# Ranking antibody variants against the GabR helix-turn-helix domain

Target, the GntR-type helix-turn-helix domain of Bacillus subtilis GabR: DYIYQQIYQKLKKEILSRNLLPHSKVPSKRELAENLKVSVNSVNSAYQQLLAEGYLYAIERKGFFVEEL

Starting antibody Fv: VH: QVQLVESGGGVVRPGRSLRLSCAASGFTFSDYNFNWVRQAPGKGLEWVAYIIIVRSATYYRDSVKGRFTISRDDSKNTLYLQMNSLRTEDTAVYYCARGVDQSRSLAFLSRAMAVWGLGTTVTVSS VL: DIVMTQSPLSLSVTPGEPASISCRSSQSLYYLDIVSLLDWYLQKPGHSPQLLIYLASTRASGVPDRFSGSGSGTEYTLKISRVEAEDVGVYYCMQGLQYPPTFGQGTKLEIK

Predicted complex (target, then binder):
Amino acid sequence: DYIYQQIYQKLKKEILSRNLLPHSKVPSKRELAENLKVSVNSVNSAYQQLLAEGYLYAIERKGFFVEEL
Amino acid sequence: QVQLVESGGGVVRPGRSLRLSCAASGFTFSDYNFNWVRQAPGKGLEWVAYIIIVRSATYYRDSVKGRFTISRDDSKNTLYLQMNSLRTEDTAVYYCARGVDQSRSLAFLSRAMAVWGLGTTVTVSS
Amino acid sequence: DIVMTQSPLSLSVTPGEPASISCRSSQSLYYLDIVSLLDWYLQKPGHSPQLLIYLASTRASGVPDRFSGSGSGTEYTLKISRVEAEDVGVYYCMQGLQYPPTFGQGTKLEIK
């Protein structure tokens, strides 16, 4: 499995399990990459997929947030 | 000096309503998430409700959902808890509580309550 | 709901001696593989609660360094390296991972 797929599945699971409240902020790509000790590109790929699938949304200059499903 | 002061508690009969207020000072109110937490006499702490900055989204424990409404007025630096259809089980000291500073690394993931008010007592009895 | 179980429910400590309080959760509090959403609060007699530790191990502002938190998964510990008279009160753990946030039942700390 690609590292980005593992990040994506973990985040998706947390959102679907409601361990992340709707509209709560998630870490920046850099913050998550630093803490997981993975590349920013891998995190970016995971975030882009979550955005495209409607699990996250972005607010310009404020970050990424959990979407209400 | 960071401060939260609750008011609006009292003694009421079951089925009545009360509105609690929480006046905030010493910090930028609009930058924080807020909670209501209660403590029944001689008992532990129980989370009641939460309101976050983004879209002022609100969350409630199941036993108060539909009866209680948390709200915020950022222009007055005040948090509210409207409590309708009160029951004897709602008897408690009610605390308002501010979240942690959102700017610290990863702290915004936390639902920790960094600043607490003094509490206001609600007694629901016949 | 995640059940939080504290141990012991009370303890009596000689001033200057260490104290340790455990908190067990009914499921893992680990989040995003990077943090544990576990807090510790102290409620001194006649006072409102105060935050001691959040994210399992991060000391809140103004909290003395004799307080430390550790643990992961379902097991967490608050340690006081040298208990002082001002540490008397009831200690609560709280999980902030899952709605609704839930507290342990409390641990009363007294001075011998």

The site centres on the target's Arg18–Pro27 loop, flanked by helical residues, including Lys10, Leu11, Glu14, Glu31, Asn35 and Leu36, and by strands bearing Tyr57, Ile59 and Phe65. Initially, CDR-H2 meets the loop and strands, CDR-H3 and CDR-L3 meet the loop, and CDR-L1 spans loop and helices.

Antibody residues carry H: (heavy) or L: (light), target residues have no prefix, and numbering is sequential along each chain. Nothing here is measured; all structures and outcomes are computed. Each candidate modifies the running best, initially the starting design, and its replacements carry forward only where stated.

## 1. H:F108T

Is the H:F108T candidate predicted to be a stronger or weaker binder than the running best?

Prediction: Neither; it is about equivalent. In CDR-H3, H:Phe108 lies against Lys25, Val26 and Pro27, whereas threonine keeps only Lys25. New hydrogen bonds, including one from the H:Leu106 backbone to Glu31, may compensate.

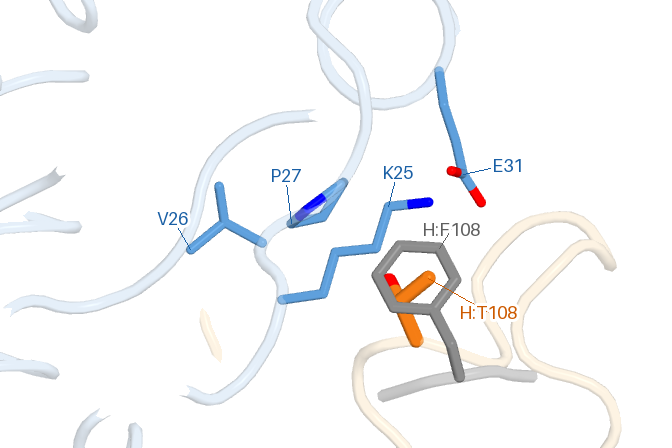
H:F108T beside Lys25, Val26, Pro27 and Glu31, with the old side chain gray, the new one orange and target residues blue. Throughout, dashed lines are the polar contacts of just the one model drawn; the text counts only contacts that most of the models share.

## 2. L:L97N/L:Q98S

After L:L97N/L:Q98S, is the antibody expected to bind more or less avidly?

Prediction: Less avidly, it seems. In CDR-L3, L:Leu97 rests against Asn19, which L:Gln98 only grazes. Neither new residue can be placed reliably, so the cause remains uncertain.

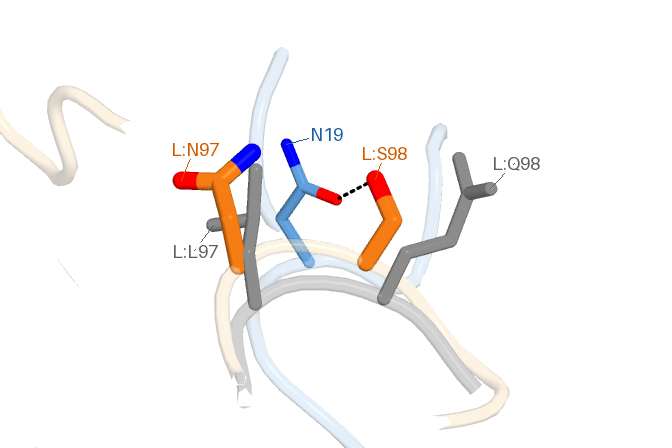
L:L97N/L:Q98S beside Asn19.

## 3. H:Y59L/H:F108R/H:R111L

Is modelled binding diminished by H:Y59L/H:F108R/H:R111L?

Prediction: No, it is essentially unchanged. In CDR-H2, H:Leu59 touches Pro22 but lacks tyrosine's hydrogen bond to that backbone. In CDR-H3, H:Leu111 preserves contact with Leu21, while H:Arg108 forms a salt bridge with Glu31 but approaches positively charged Lys25. Gains and costs plausibly cancel.

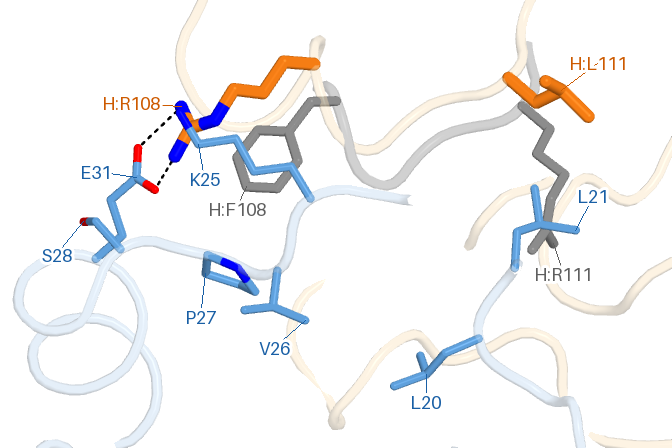
H:F108R/H:R111L with Leu21, Lys25, Pro27 and Glu31.

## 4. H:Y50D/H:F108S

Is H:Y50D/H:F108S predicted to improve on the running best?

Prediction: No, it is roughly equal. Neither H:Tyr50 nor H:Asp50 in CDR-H2 steadily engages the target, and H:Ser108 merely brushes Lys25. H:Tyr59 trades its hydrogen bond to Pro22 for bonds to His23 and Glu68. The H:Phe108 ring again looks dispensable.

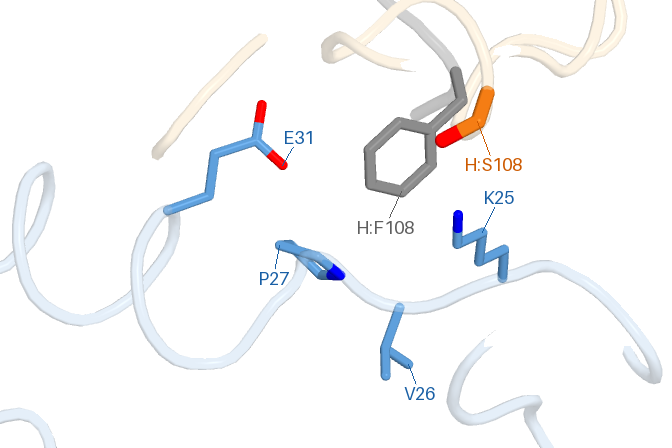
H:F108S with Lys25, Val26, Pro27 and Glu31.

## 5. L:L32K/L:I34F

How is computed binding affected by L:L32K/L:I34F?

Prediction: Very negatively. In CDR-L1, L:Leu32 contacts Leu11 and Pro27, and L:Ile34 contacts target Leu32, Asn35 and Leu36. The replacements have no dependable modelled position. Added charge or bulk may suit this largely hydrophobic patch poorly.

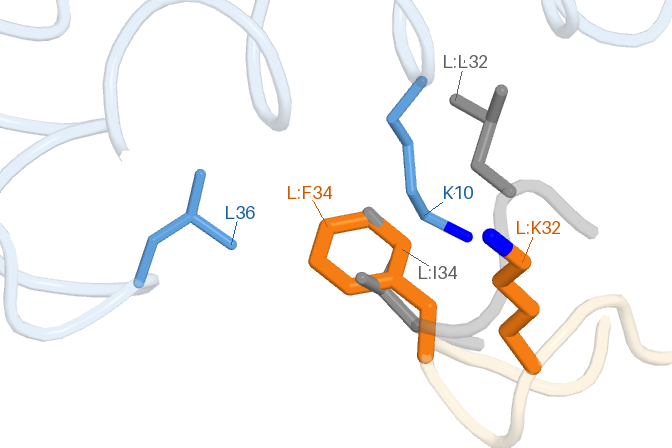
L:L32K/L:I34F with Lys10 and Leu36, the old binder superimposed on the new pose.

## 6. H:R55L

Is H:R55L expected to bind more tightly than the running best?

Prediction: No, less tightly. H:Arg55 in CDR-H2 lies against His23 and Tyr57, while leucine's placement is uncertain. Arginine's reach or polar tip may matter at this edge of the site.

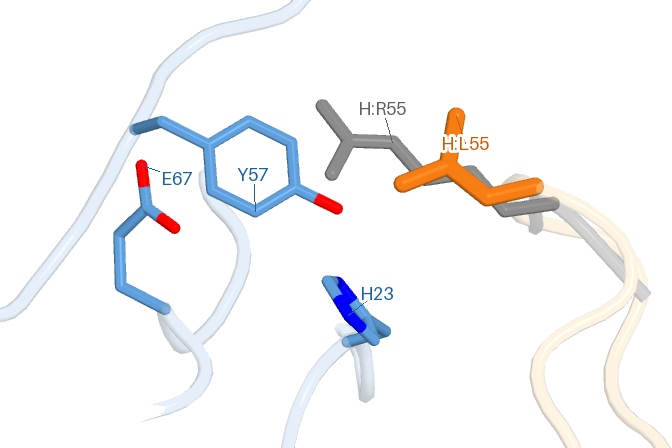
H:R55L with His23, Tyr57 and Glu67.

## 7. H:S105P/H:F108S

Which better describes H:S105P/H:F108S: a stronger predicted binder than the running best, or a weaker one?

Prediction: A stronger binder. H:Pro105 only skims Glu31, like the serine it replaces, and H:Ser108 retains just Lys25. Between them, the H:Leu106 backbone gains a hydrogen bond to Glu31, but that also appears in candidate 1 without benefit. Proline may stiffen CDR-H3 helpfully, though neither replacement is tested alone. Both carry forward in the new running best.

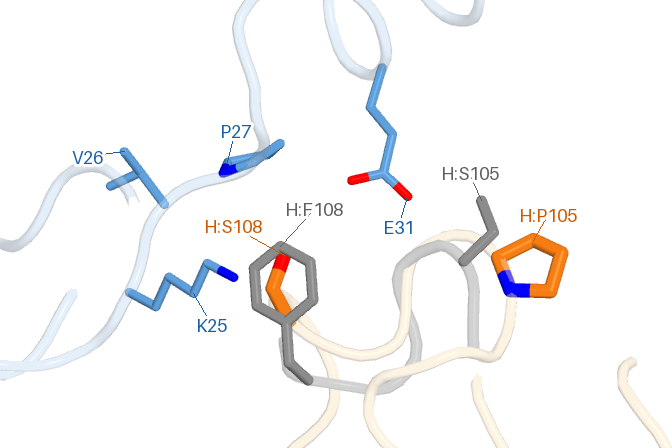
H:S105P/H:F108S with Lys25, Val26, Pro27 and Glu31.

## 8. H:I52H/H:V54Y/L:Y31K

After H:I52H/H:V54Y/L:Y31K, is modelled binding more or less avid?

Prediction: Less avid, apparently. All three gain hydrogen bonds: H:His52 to the His23 backbone, H:Tyr54 to Lys62, and L:Lys31 to the Asn19 backbone. However, H:Tyr54 loses valine's contact with Tyr57, L:Lys31 loses tyrosine's with Glu14, and H:Tyr50 and H:Tyr59 both leave Leu21. Lost packing may outweigh the polar gains.

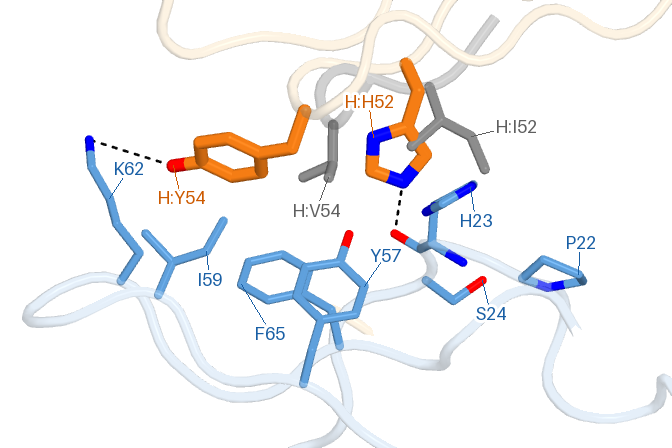
H:I52H/H:V54Y with His23, Tyr57, Ile59, Lys62 and Phe65.

## 9. H:A57N/H:Y59S

Does H:A57N/H:Y59S diminish predicted binding?

Prediction: Yes, it is diminished. H:Asn57 keeps alanine's His23 contact and adds hydrogen bonds to His23 and Tyr57. Yet H:Ser59 gives up tyrosine's hold on Leu21 and Pro22, and H:Val54 loses Tyr57 and Phe65. Again, new polar contacts seem a poor exchange for CDR-H2 packing, perhaps because polar groups must first shed water.

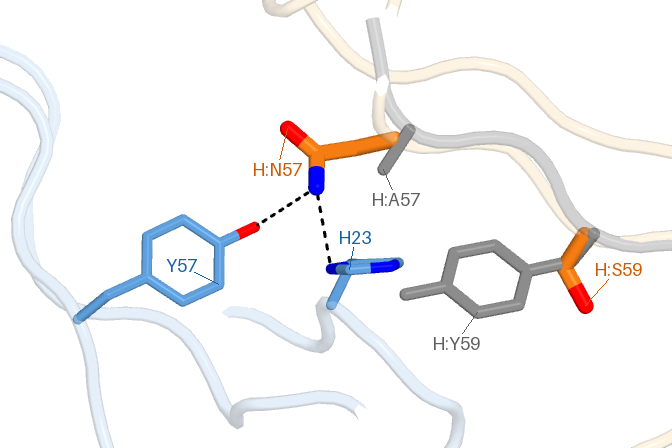
H:A57N/H:Y59S with His23 and Tyr57, the old binder superimposed on the new pose.

## 10. H:L106N/L:L97T

Would H:L106N/L:L97T be a predicted improvement on the running best?

Prediction: No, the two are about level. H:Asn106 keeps the backbone hydrogen bond to Glu31 and exchanges leucine's packing against Glu31 and Asn35 for a hydrogen bond to Asn35. L:Thr97 scarcely reaches Asn19. These polar surfaces appear not to require leucine.

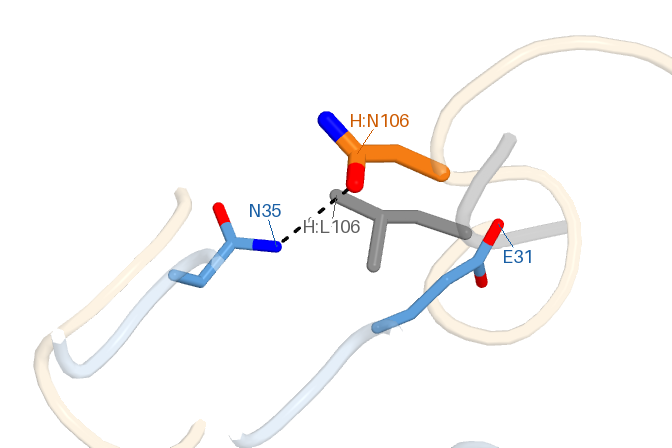
H:L106N with Glu31 and Asn35.

## 11. H:L106Q/L:D33W/L:I34Y

How does H:L106Q/L:D33W/L:I34Y affect modelled binding?

Prediction: Negatively. L:Trp33 spreads over Lys10 and nearby leucines but forfeits aspartate's salt bridge to Lys10. L:Tyr34 leaves Leu36, reaches Pro27 and hydrogen-bonds to Glu31, while H:Gln106 loses the backbone bond to Glu31. CDR-H2 also loses Leu21 contacts. The larger rings may displace the antibody, but no single cause is isolated.

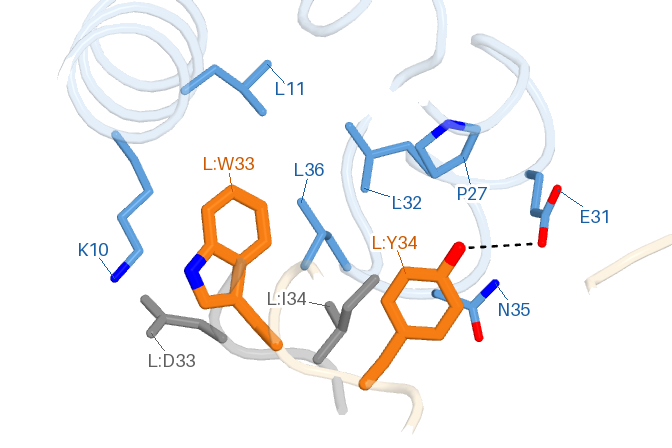
L:D33W/L:I34Y with Lys10, Leu11, Pro27, Glu31, Asn35 and Leu36.

## 12. H:I52P

Is H:I52P computed to bind more tightly than the running best?

Prediction: No, less tightly. Proline touches His23 as isoleucine does, but H:Tyr59 loses Leu21 and its hydrogen bond to the Pro22 backbone. Proline's constrained backbone may distort CDR-H2, costing more than H:Ser108 gains along Lys25–Pro27.

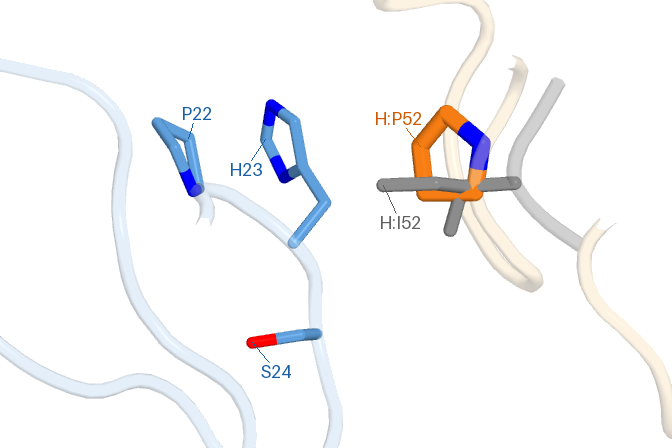
H:I52P with Pro22, His23 and Ser24.

## 13. H:S108D/H:R111F/L:L97S

Does H:S108D/H:R111F/L:L97S give a stronger or weaker predicted binder?

Prediction: Neither; it binds comparably. H:Asp108 adds a salt bridge to Lys25 but sits near negatively charged Glu31, mirroring arginine's situation in candidate 3. H:Phe111 turns a glancing Leu21 contact into packing, while L:Ser97 largely releases Asn19. Between Lys25 and Glu31, either charge probably meets both attraction and repulsion.

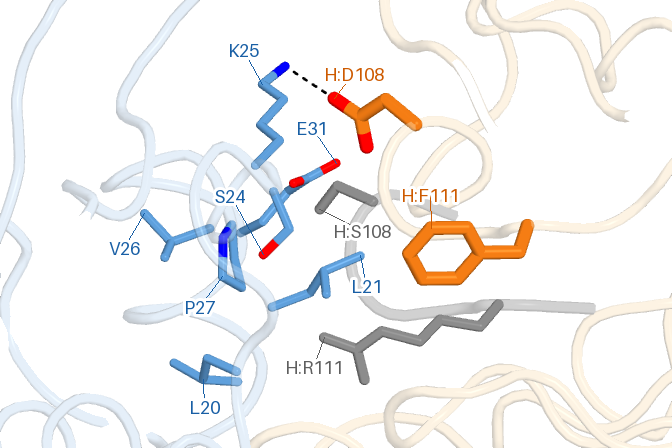
H:S108D/H:R111F with Leu20, Leu21, Lys25 and Glu31.

## 14. H:I53Y/H:R104G/L:Y31L

After H:I53Y/H:R104G/L:Y31L, is the antibody predicted to bind more or less avidly?

Prediction: Far more avidly, it seems. H:Tyr53 in CDR-H2 reaches Phe65, whereas isoleucine has no lasting contact. L:Leu31 keeps Glu14 and Leu20 and adds Asn19. In CDR-H3, H:Gly104 replaces an unengaged arginine and lightly touches Glu31, while H:Leu106 gains Pro27. Aromatic packing, closer fit and backbone freedom could each contribute. All three replacements carry forward in the new running best.

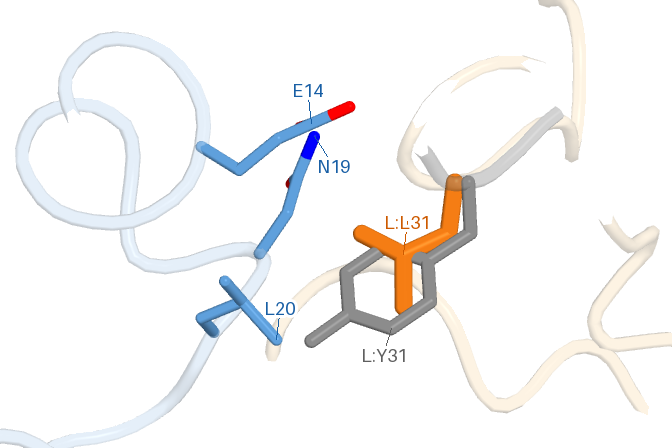
L:Y31L with Glu14, Asn19 and Leu20.

## 15. H:R55W/H:L106H

Is computed binding diminished in H:R55W/H:L106H?

Prediction: Yes, greatly. H:Trp55 contacts His23 and hydrogen-bonds to Tyr57 but lacks the salt bridge that arginine now makes with Glu67. H:His106 adds hydrogen bonds to Glu31 and Asn35 while leaving Pro27, and H:Tyr53 loses Phe65. Candidate 6 suggests that removing arginine accounts for part of the decline.

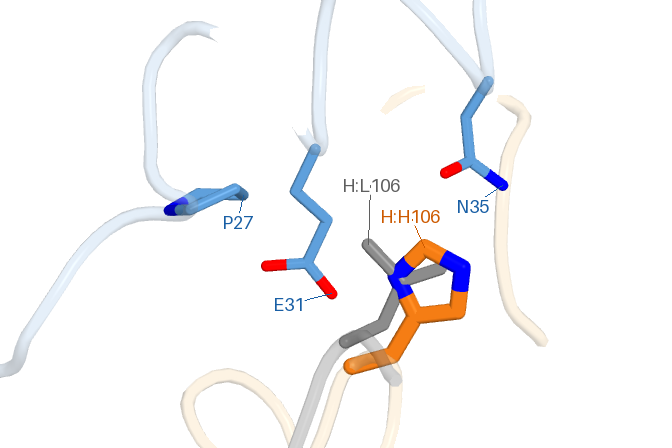
H:L106H with Pro27, Glu31 and Asn35.

## 16. H:V54F

Is H:V54F expected to improve on the running best?

Prediction: No, it is a step backward. Phenylalanine meets Tyr57, Ile59 and Phe65 just as valine does, but its neighbours suffer: H:Ile52 loses His23, H:Tyr53 loses Phe65, and H:Arg55 loses its Glu67 salt bridge. A ring here probably crowds CDR-H2, consistent with tyrosine in candidate 8.

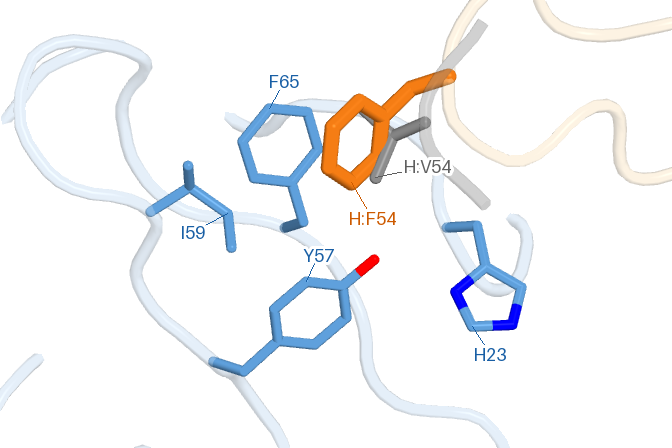
H:V54F with His23, Tyr57, Ile59 and Phe65.

## 17. L:L32F

How is predicted binding affected by L:L32F?

Prediction: Negatively. Phenylalanine preserves leucine's contacts with Lys10, Leu11 and Glu14 and adds Leu20. However, L:Leu31 loses Asn19 and Leu20, and H:Tyr53 loses Phe65. The ring seems to take space its neighbour already uses well.

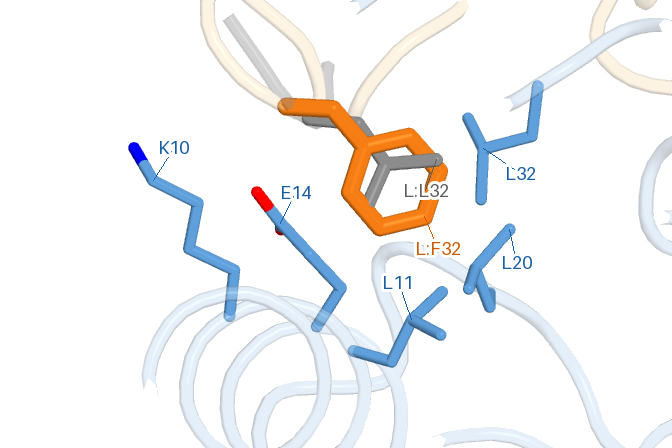
L:L32F with Lys10, Leu11, Glu14 and Leu20.

## 18. L:Y30V

Is L:Y30V predicted to bind more tightly than the running best?

Prediction: Yes, slightly more tightly. Tyrosine and valine alike only graze Glu14 from CDR-L1, so the contacts do not explain the gain. The replacement carries forward.

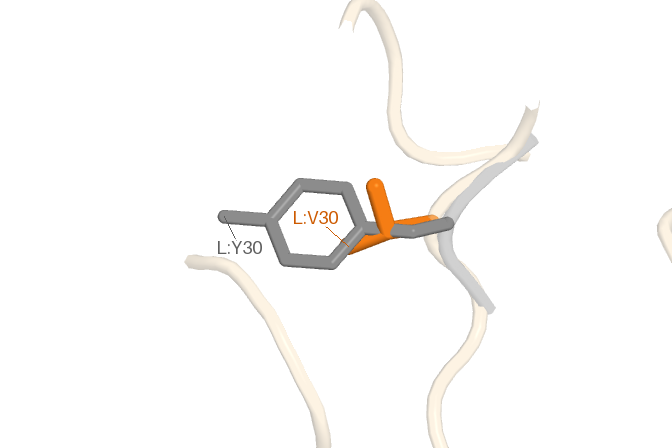
L:Y30V, with no target residue near enough to draw.

## What the predictions favor

The overall best design: VH: QVQLVESGGGVVRPGRSLRLSCAASGFTFSDYNFNWVRQAPGKGLEWVAYIIYVRSATYYRDSVKGRFTISRDDSKNTLYLQMNSLRTEDTAVYYCARGVDQSGPLASLSRAMAVWGLGTTVTVSS VL: DIVMTQSPLSLSVTPGEPASISCRSSQSLVLLDIVSLLDWYLQKPGHSPQLLIYLASTRASGVPDRFSGSGSGTEYTLKISRVEAEDVGVYYCMQGLQYPPTFGQGTKLEIK

It combines H:I53Y/H:R104G/H:S105P/H:F108S/L:Y30V/L:Y31L and is predicted to bind far better than the start, with a confidently modelled interface.

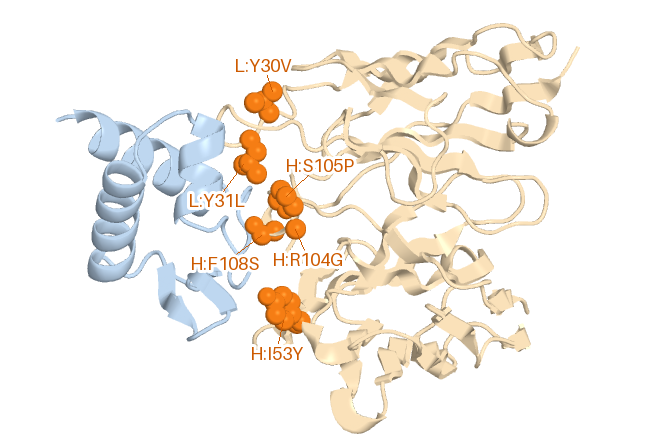
The final complex, with the target pale blue, the antibody pale orange and side chains differing from the start as orange spheres.

On the strands, the predictions favor compact H:Val54 against Tyr57, Ile59 and Phe65, with long, positive H:Arg55 reaching Glu67. Aromatic H:Tyr53 covers Phe65, though its individual contribution is untested. On the central loop, they favor hydrophobic H:Ile52 and small H:Ala57 at His23, with H:Tyr50, H:Tyr59 and L:Tyr99 around Leu21.

Along the helices, they favor aliphatic L:Leu31, L:Leu32 and L:Ile34, with acidic L:Asp33 facing Lys10 and the H:Leu106 backbone bonded to Glu31. The positions of H:Ser108 and H:Arg111 appear more permissive, and charge at the former brings no evident advantage.

The predictions disfavor replacing H:Arg55 with a hydrophobic residue, putting proline in place of H:Ile52, enlarging H:Val54 or L:Leu32 into rings, and trading CDR-H2 packing for extra hydrogen bonds.